Minibinder design against a Flavobacteriaceae ribonuclease P protein

The target was the ribonuclease P protein component from Flavobacteriaceae.

Target sequence: MKNRFNKTEKLKSKTLIASLFSEGQSVSAYPLRLVYLKIPLSERSQLKVGVSVPKRHFKKAVDRNHIKRLLREGYRLNKVAYFNNIETSYAFMILYIGKKGTTFDEIHTKTQRLFEAFLKKTAP

Starting binder sequence: QNAIIQYFLDELGDSLIDIFVDGDYANLDDDDDDDEDDEGESLEEKFDTIVKYGAAFYENQTGRPLSESDYQEFRSLLREQFDEYLAQ

The two are predicted to dock like this:
Amino acid sequence: MKNRFNKTEKLKSKTLIASLFSEGQSVSAYPLRLVYLKIPLSERSQLKVGVSVPKRHFKKAVDRNHIKRLLREGYRLNKVAYFNNIETSYAFMILYIGKKGTTFDEIHTKTQRLFEAFLKKTAP
Amino acid sequence: QNAIIQYFLDELGDSLIDIFVDGDYANLDDDDDDDEDDEGESLEEKFDTIVKYGAAFYENQTGRPLSESDYQEFRSLLREQFDEYLAQ
């Protein structure tokens, strides 16, 4: 699997997002939580991924967008190592559940822990 | 159960509200694409949706079914978060 950026990786469907929370499972590596749902196979995409930073502790859009950017980078830099052999499609939502700002190093490390937890929980 | 509900909503209630009220999330390859599925739901309809999917998510995550009384407490606490969200 190539880990190049792919437009079909977008998580856009409101119905899929509703299913993600009503039927999905999750793993955590504070300050991150991954909500995931297995979805039907697609020839072009194995993961549909979104990120979210709630407004309660980050009133300024610039602060939320900074954290969202860190979450995107954490996923992008780790997706090859963790999802190269995945055979089924998933919807992912990566939630920031921390109450304070963060750093790239924390996000990178915790994304790795998060993906390790996902793979352990979904291992055959 | 009450303490577990409170902990769940303290951790995840804000995310549920942000996502289902404002669609405030971003795709990884995001270009600020607009979304087609905001149908102009009333705020009460959005709240009912959040409770429905939030309660299901709670049961999925905790393995604990919500009794009628626990469900009403879940709904009441989520209403408080929702009202605070709208007031900010």
């Amino acid at each position: 699997m190539k880990n190049r950026f792919n437009k079909t990786e977008k998580l856009k469907s409101k119905t899929l997002i509703a299913s993600l929370f009503s039927e999905g499972q999750s793993v955590s590596a504070y300050p991150l939580r991954l909500v995931y749902l297995k979805i039907p196979l697609s020839e072009r995409s194995q993961l549909k991924v979104g990120v979210s930073v709630p407004k309660r502790h980050f009133k300024k859009a610039v602060d939320r967008n900074h954290i969202k950017r860190l979450l995107r980078e954490g996923y992008r830099l780790n997706k090859v190592a963790y999802f190269n052999n995945i055979e089924t499609s998933y919807a992912f939502m990566i939630l920031y559940i921390g109450k304070k700002g963060t750093t790239f190093d924390e996000i990178h490390t915790k994304t790795q822990r998060l993906f390790e937890a996902f793979l352990k929980k979904t291992a055959p | 159960q009450n303490a577990i509900i409170q902990y769940f909503l303290d951790e995840l209630g804000d995310s549920l509200i942000d996502i289902f009220v404002d669609g405030d999330y971003a795709n990884l390859d995001d270009d600020d694409d607009d979304d087609e599925d905001d149908e102009g739901e009333s705020l009460e309809e959005k709240f009912d949706t959040i409770v429905k999917y939030g309660a299901a998510f709670y049961e999925n995550q905790t393995g604990r079914p919500l009794s009628e009384s626990d469900y009403q407490e879940f709904r009441s606490l989520l209403r408080e978060q929702f009202d605070e969200y709208l007031a900010q």

All structures and binding effects were computed, not measured, and could be mistaken.

The first mutant was Asp34Glu+Asn60Arg. The binder's Asp34 lay in a loop with no lasting target contact, and Asn60, in helix 2, hydrogen-bonded to the backbone of the target's Ser22. As long as this pair was included, the binder was predicted to track the template (the best design so far, here the starting one) closely. Glu34 stayed free, while Arg60 gave up the hydrogen bond to rest against the target's Glu23, apparently an even trade. Neither substitution was kept.

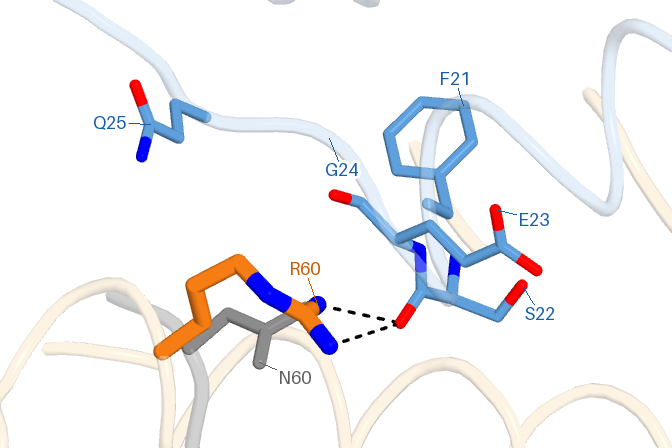
Asn60Arg near the target's Ser22 and Glu23, with the old side chain gray, the new one orange and target residues blue. Here and below, any dashes link polar atoms that lie close in one sampled model; the discussion ignores those that don't recur across predictions.

In Leu12Phe+Gln61Glu, Leu12 of helix 1 had leaned on the target's Arg33, and Gln61 of helix 2 had hydrogen-bonded to the target's Gly24, Ser26 and Arg33. The pair likely made the binder looser than the template. Phe12 reached the target's Leu95 as well as Arg33, and Glu61 formed a salt bridge with Arg33 but lost the bond to Gly24. Either the bulkier ring or the lost bond could have been responsible.

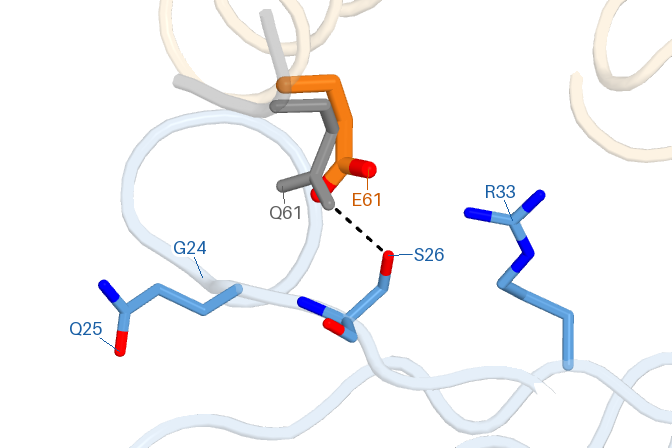
Gln61Glu beside the target's Gly24, Ser26 and Arg33.

Glu11Asp+Phe20Tyr+Leu28Val+Asp35Gly altered helix 1 and the loop after it. Glu11 had touched the target's Ile97, and Phe20 its Ile17, Ala18 and Phe21. Leu28 had lain against the target's Val49, Arg72 and Tyr75, while Asp35 grazed its Lys12. Binding was modelled for the set, which hurt it. Val28 preserved its contacts and Gly35 made none, but Asp11 and Tyr20 only brushed the target. A shorter acid and a hydroxyl on the ring may have suited these hydrophobic surfaces poorly.

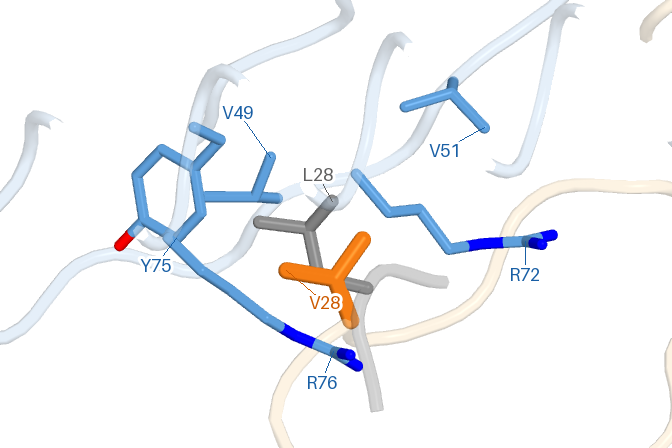
Leu28Val among the target's Val49, Arg72 and Tyr75.

Leu12Phe+Asn27Asp+Leu28Phe+Asn60Arg revisited three positions and added loop residue Asn27, which had contacted the target's Lys10, Leu11 and Arg72. Leu28 had also paired its backbone with that of the target's Val49. What this mutant did to predicted binding was reduce it. The pose shifted: Asp27 held only Arg72, and Phe28 left Val49 for the target's Phe5 and Lys10 while staying on Arg72. The rearranged loop was a possible cause, although Leu12Phe had now appeared in two weaker mutants.

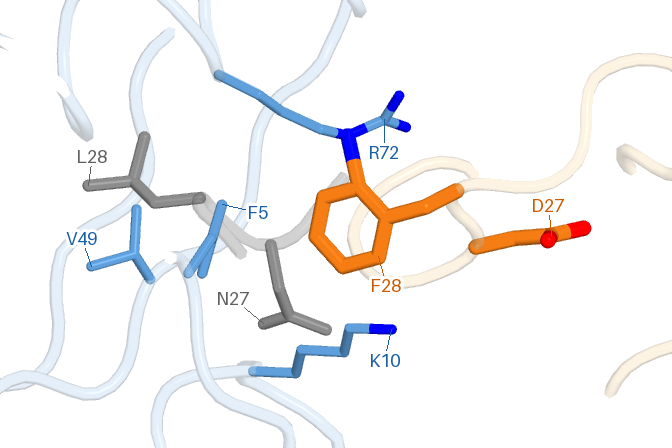
Leu28Phe and Asn27Asp near the target's Phe5, Lys10, Val49 and Arg72, with the old binder laid onto the new pose.

Asp29Glu+Asp33Ser+Tyr53Ala+Phe57Ile replaced two loop acids, which had touched the target's Phe5 and grazed its Lys10, and two helix 2 aromatics. Tyr53 had covered the target's Ala18 and Ser22, and Phe57 its Phe21 and Val35. With these included, the binder was expected to underperform the template by a wide margin. Ala53 and Ile57 reached only Phe21, and the loop positions touched almost nothing. Removing both rings probably left a largely hydrophobic patch poorly covered.

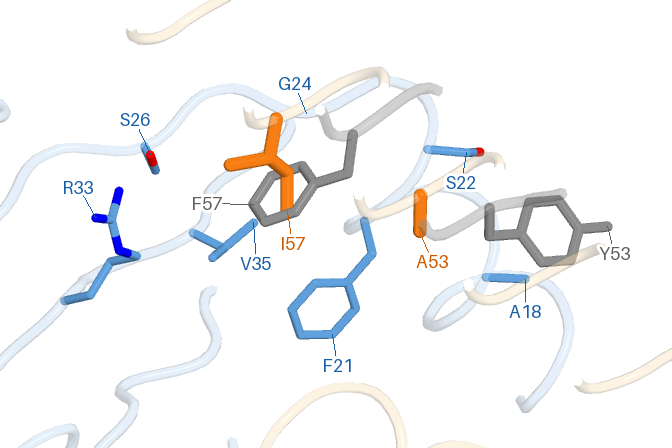
Phe57Ile and Tyr53Ala facing the target's Ala18, Phe21, Ser22 and Val35.

In Glu11Ile+Asp18Glu+Leu28Pro+Asp33Glu, Asp18 of helix 1 had met the target's Pro54 and the backbone of its Lys55. The other three had touched the target's Ile97, Val49 region and, faintly, Lys10. The set likely made the binder neither tighter nor looser, and was not kept. In a shifted pose, Ile11 stayed on Ile97, and Glu18 gained a hydrogen bond to the target's Ser52 and a salt bridge to its Lys68. Pro28 and Glu33 lost contact, so either gains offset losses or these loop contacts mattered little.

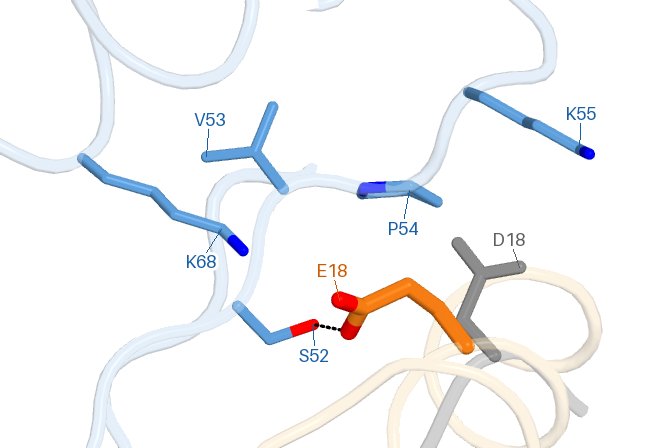
Asp18Glu beside the target's Ser52, Pro54, Lys55 and Lys68.

Gly23Met+Gln61Glu combined a helix 1 glycine that had made no lasting contact with the glutamine that bonded to the target's Gly24, Ser26 and Arg33. Binding was computed for the pair, which helped it, and this mutant became the template. Met23 settled against the target's Lys14, and Glu61 held Ser26 while forming a salt bridge with Arg33. The pose moved, breaking the loop's backbone bonds to the target's Val49 and Val51. Since Gln61Glu had earlier been part of a weaker mutant, the new methionine contact may have made the difference, or Leu12Phe may have masked a benefit.

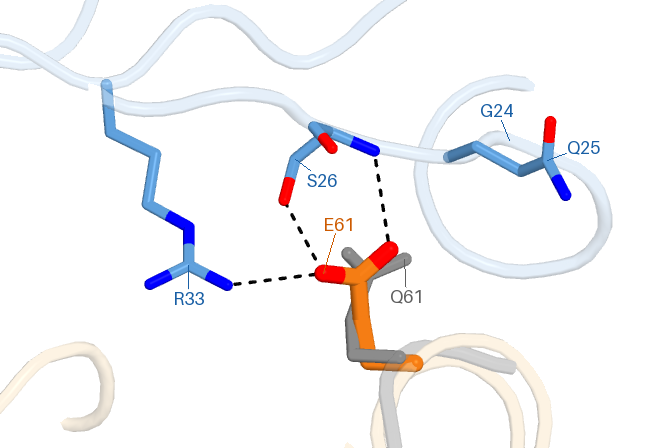
Gln61Glu with the target's Gln25, Ser26 and Arg33.

In Asp24Phe+Asn60Arg, Asp24 of helix 1 had only skimmed the target's Lys14 in the new pose, and Asn60 still bonded to the backbone of its Ser22. What the pair did to predicted binding was essentially nothing, so the template stood. Phe24 likewise skimmed Lys14, and Arg60 moved to the target's Glu23, bonding to its backbone. Once more, the arginine seemed to swap one contact for another.

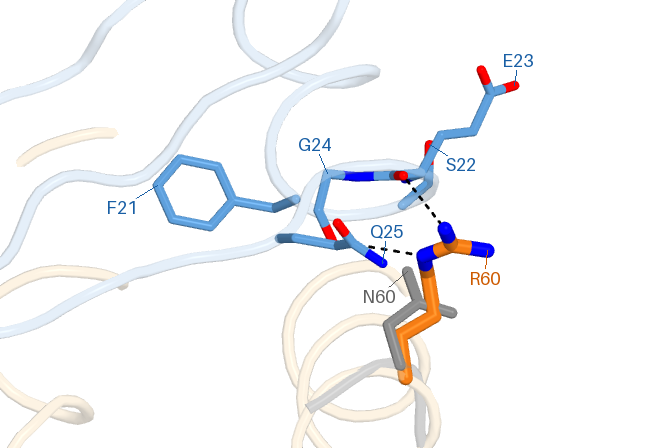
Asn60Arg alongside the target's Ser22, Glu23 and Gly24.

In Leu16Met+Asp37Ser+Tyr53Trp+Glu84Met, Leu16 had rested on the target's Phe21, and Tyr53 on its Ala18 and Ser22. Asp37 had been free, and Glu84 of helix 3 had formed a salt bridge with the target's Arg56. As long as these were included, the binder was predicted to fall far short of the template. Met16 and Trp53 kept the same partners, but Met84 hardly reached Arg56. The lost charge pair was the most visible explanation, though a poorer fit of the other replacements was also possible.

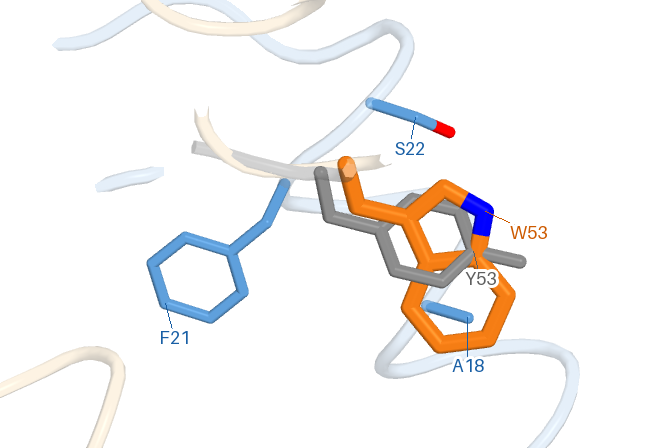
Tyr53Trp over the target's Ala18, Phe21 and Ser22.

Ser15Asn+Asp37Glu changed a helix 1 serine that sat against the target's Leu95 and a loop acid with no partner. It likely made the binder looser. Glu37 remained free, while Asn15 kept Leu95 and added the target's Pro54 and a hydrogen bond to its Ser52. These extra contacts did not explain the decline.

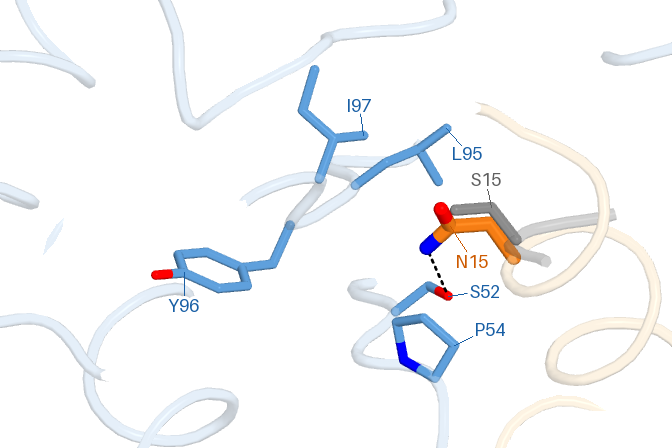
Ser15Asn among the target's Ser52, Pro54 and Leu95.

In Asn27Ser+Glu61Asp, Asn27 had no regular contact in this template, whereas Glu61 engaged the target's Ser26 and Arg33. Binding was modelled for the pair, which hurt it. Ser27 touched the target's Lys10, and Asp61 retained the hydrogen bonds and salt bridge but no longer lay snugly against Ser26. Side-chain length may therefore have mattered at position 61 as well as charge.

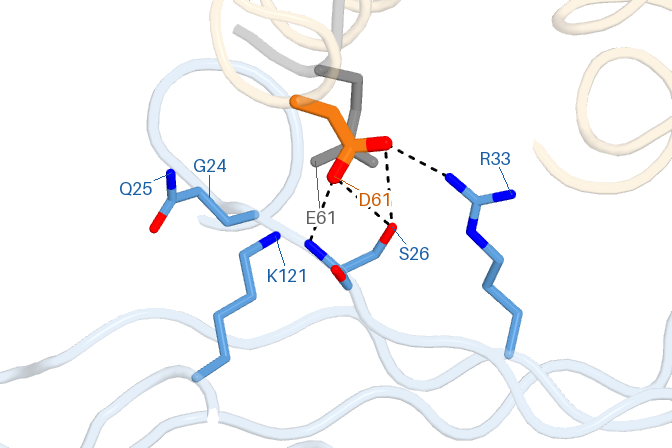
Glu61Asp near the target's Ser26 and Arg33.

In Asp14Glu+Glu36Ser, Asp14 of helix 1 had fitted against the target's Pro54 and formed a salt bridge with its Arg56. Glu36 had been free in the loop. What the mutant did to predicted binding was reduce it sharply. Ser36 touched nothing, and Glu14 kept the bridge but left Pro54, while the binder's neighboring Ser15 came off the target's Leu95. The longer acid may have unseated this part of helix 1.

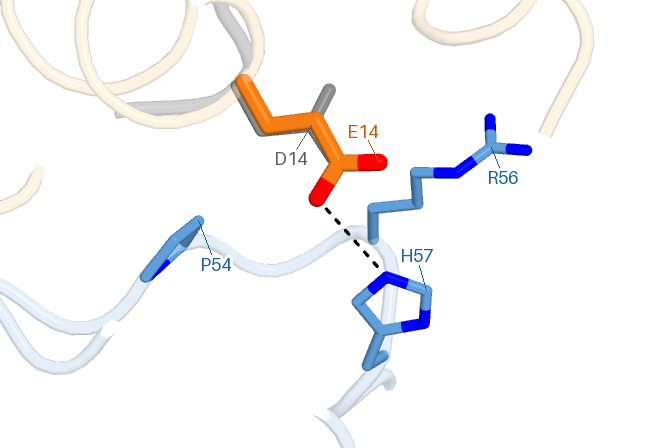
Asp14Glu beside the target's Pro54 and Arg56.

Glu11Ser+Asp18Thr+Glu36Asp+Glu61Arg changed four acids. In this template both Glu11 and Glu61 formed salt bridges with the target's Arg33, Asp18 met its Ser52 and Pro54, and Glu36 was free. With these substitutions included, the binder was expected to underperform the template severely. It could not be placed reliably, so its contacts were unknown. Removing the acids around Arg33 and bringing in a like charge plausibly disrupted that site.

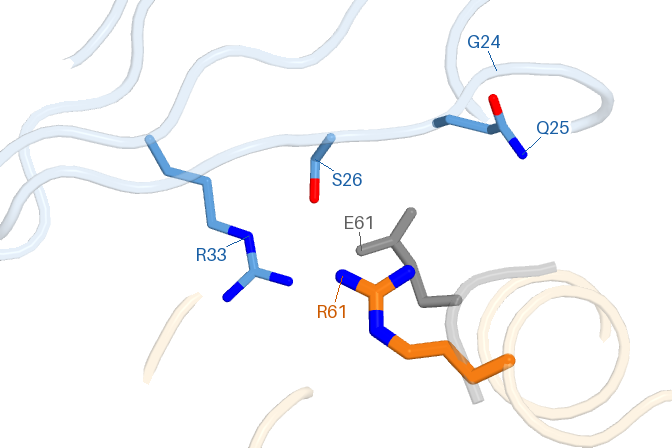
Glu61Arg near the target's Ser26 and Arg33, with the mutant laid onto the earlier design's pose.

In Asp14Glu+Leu16Ala+Phe57Glu+Glu61Lys, Leu16 and Phe57 had both pressed on the target's Phe21, while Asp14 and Glu61 paired with its Arg56 and Arg33. The set likely made the binder much looser. No dependable pose emerged. It shrank one hydrophobic side chain, charged another and reversed the charge facing Arg33, any of which could have been costly.

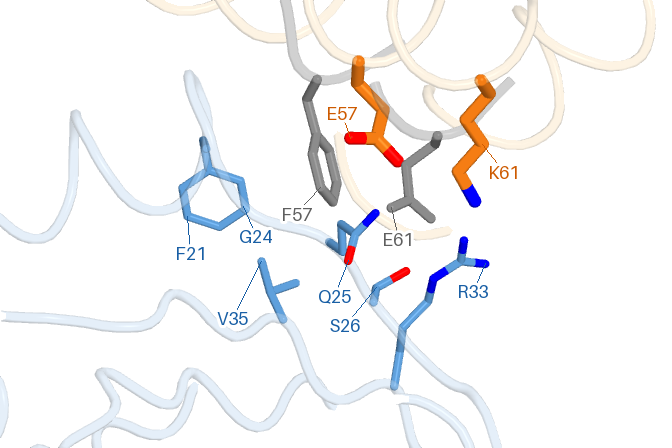
Phe57Glu and Glu61Lys near the target's Phe21, Arg33 and Val35, with the mutant laid onto the earlier design's pose.

Leu12Ala+Met23Leu replaced the helix 1 residues that lay against the target's Arg33 and Lys14, respectively. Binding was computed for the pair, which hurt it badly. Neither new side chain stayed in touch with the target. Alanine was probably too short, and branched leucine may have lacked methionine's reach and flexibility, but their shares of the loss could not be separated.

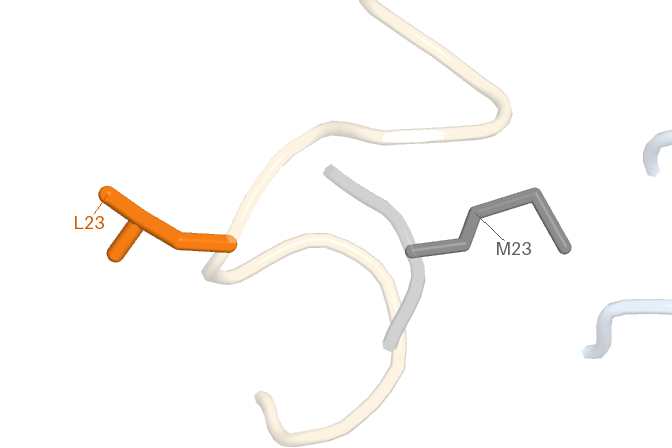
Met23Leu with the old binder laid onto the new pose and no target residue close enough to be drawn.

In Glu11Ile+Asp24Tyr+Asp37Glu+Tyr58Met, Glu11 had contacted the target's Arg33 and Ile97, and Asp24 had grazed its Lys14. Asp37 and helix 2 residue Tyr58 had no lasting target partners. What the mutant did to predicted binding was reduce it greatly, leaving no trustworthy pose. Glu11Ile had been tolerated in an earlier mutant, but now removed a salt bridge that the starting design lacked. Tyr58 may also have supported the binder's own fold.

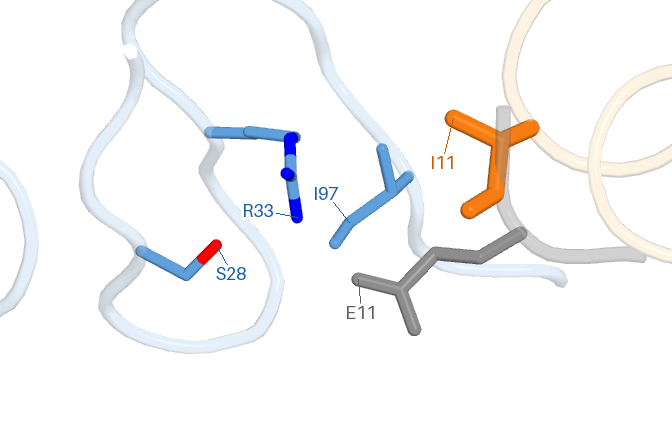
Glu11Ile near the target's Ser28, Arg33 and Ile97.

In Glu11Lys+Asp34His+Ala56Val+Glu84Asn, the two glutamates had paired with the target's Arg33 and Arg56, Asp34 had been free, and Ala56 of helix 2 had touched the target's Ser22. As long as these were included, the binder was predicted to trail the template by far. Both salt bridges vanished, a likely cause, and His34 found no partner. Val56 stayed on Ser22, but its bulk may have explained why the binder's Phe57 lost a backbone bond to the target's Phe21.

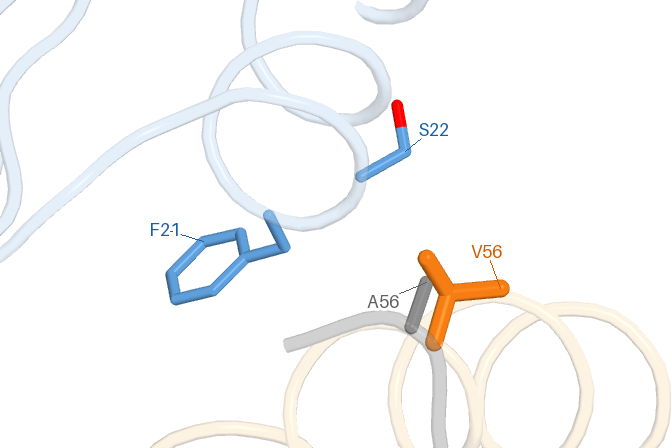
Ala56Val beside the target's Phe21 and Ser22.

Glu11Arg+Asp29Tyr+Tyr85Asn+Gln88Met changed the Arg33-bound glutamate, a now unengaged loop acid, and two residues near the binder's C-terminus. Tyr85 had rested on the target's Lys55, and Gln88 on its Lys59. The set likely made the binder far looser, and it could not be positioned with confidence. Repulsion between the binder's Arg11 and the target's Arg33 was a plausible contributor, as was losing the ring against Lys55.

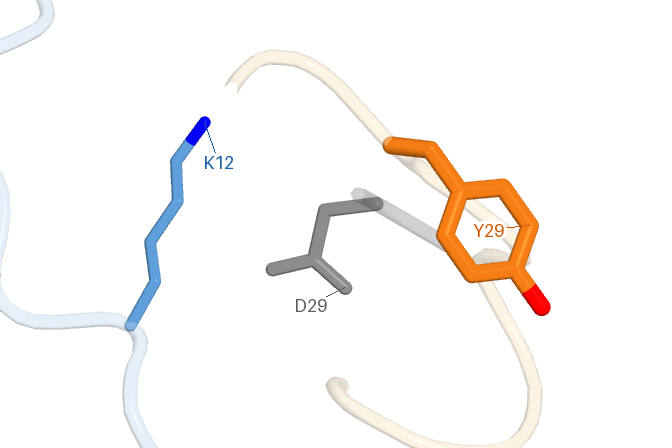
Asp29Tyr near the target's Lys12.

In Asp24Phe+Asp38Tyr+Glu41Leu+Asn60Arg, Asp24 had skimmed the target's Lys14, Asn60 had bonded to its Ser22, and loop residues Asp38 and Glu41 had been free. Binding was modelled for the set, which helped it, and this mutant became the template. Tyr38 lay against Lys14, Phe24 still only brushed it, and Leu41 stayed free. Arg60 hydrogen-bonded to the backbone of the target's Ser22, Glu23 and Gly24. Because Asp24Phe+Asn60Arg alone had changed little, the gain appeared to need one or both loop substitutions, most plausibly the tyrosine ring along the lysine's hydrocarbon chain.

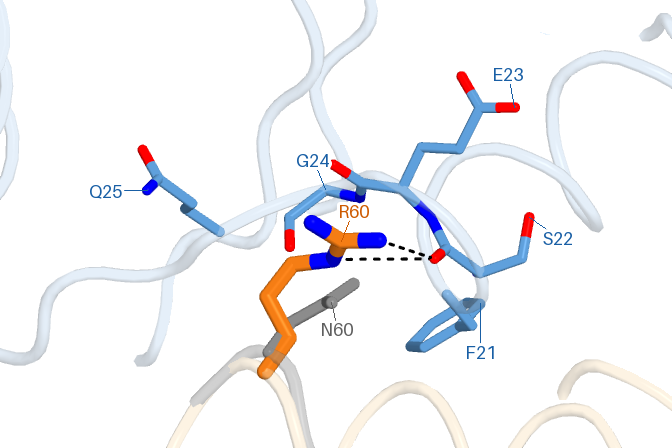
Asn60Arg along the target's Ser22, Glu23 and Gly24.

That mutant was the best overall and was predicted to bind far better than the starting design. It carried Gly23Met+Gln61Glu and Asp24Phe+Asp38Tyr+Glu41Leu+Asn60Arg.

Final binder sequence: QNAIIQYFLDELGDSLIDIFVDMFYANLDDDDDDDEDYEGLSLEEKFDTIVKYGAAFYERETGRPLSESDYQEFRSLLREQFDEYLAQ

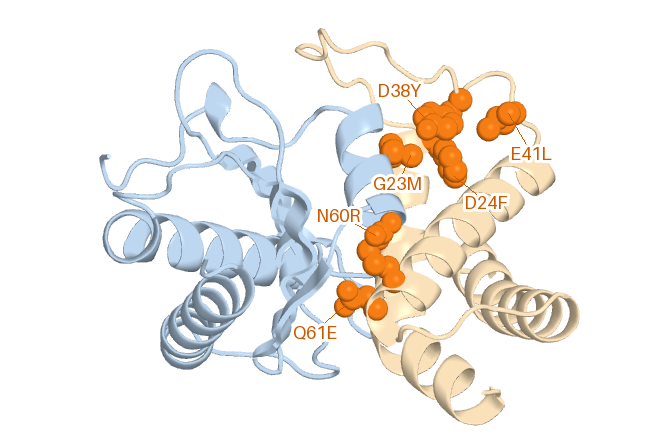
The whole final complex, with the target pale blue, the binder pale orange and side chains that differ from the start as orange spheres.

The predictions favored a hydrophobic center over the target's Ala18, Phe21 and Val35, supplied by the binder's Leu16, Ile19, Phe20, Tyr53 and Phe57, although Ile19 was never varied. Around it they favored acids facing the target's arginines: Glu11 and Glu61 at Arg33, and Asp14 and Glu84 at Arg56. They also favored nonpolar or aromatic side chains along the target's basic residues, with Leu12 on Arg33, Met23 and Tyr38 on Lys14, and Tyr85 on Lys55. The binder's Arg60 suited the target's backbone from Ser22 to Gly24, but showed no clear benefit without the loop substitutions.

The changes to avoid, inferred only from combined substitutions, were positive charge at binder positions 11 and 61, loss of the acid at 84, and smaller or charged residues in the hydrophobic center. Even conservative swaps at binder positions 12, 14, 15, 23 and 61 accompanied weaker predicted binding, suggesting that this target called for the right side-chain length as well as the right chemistry.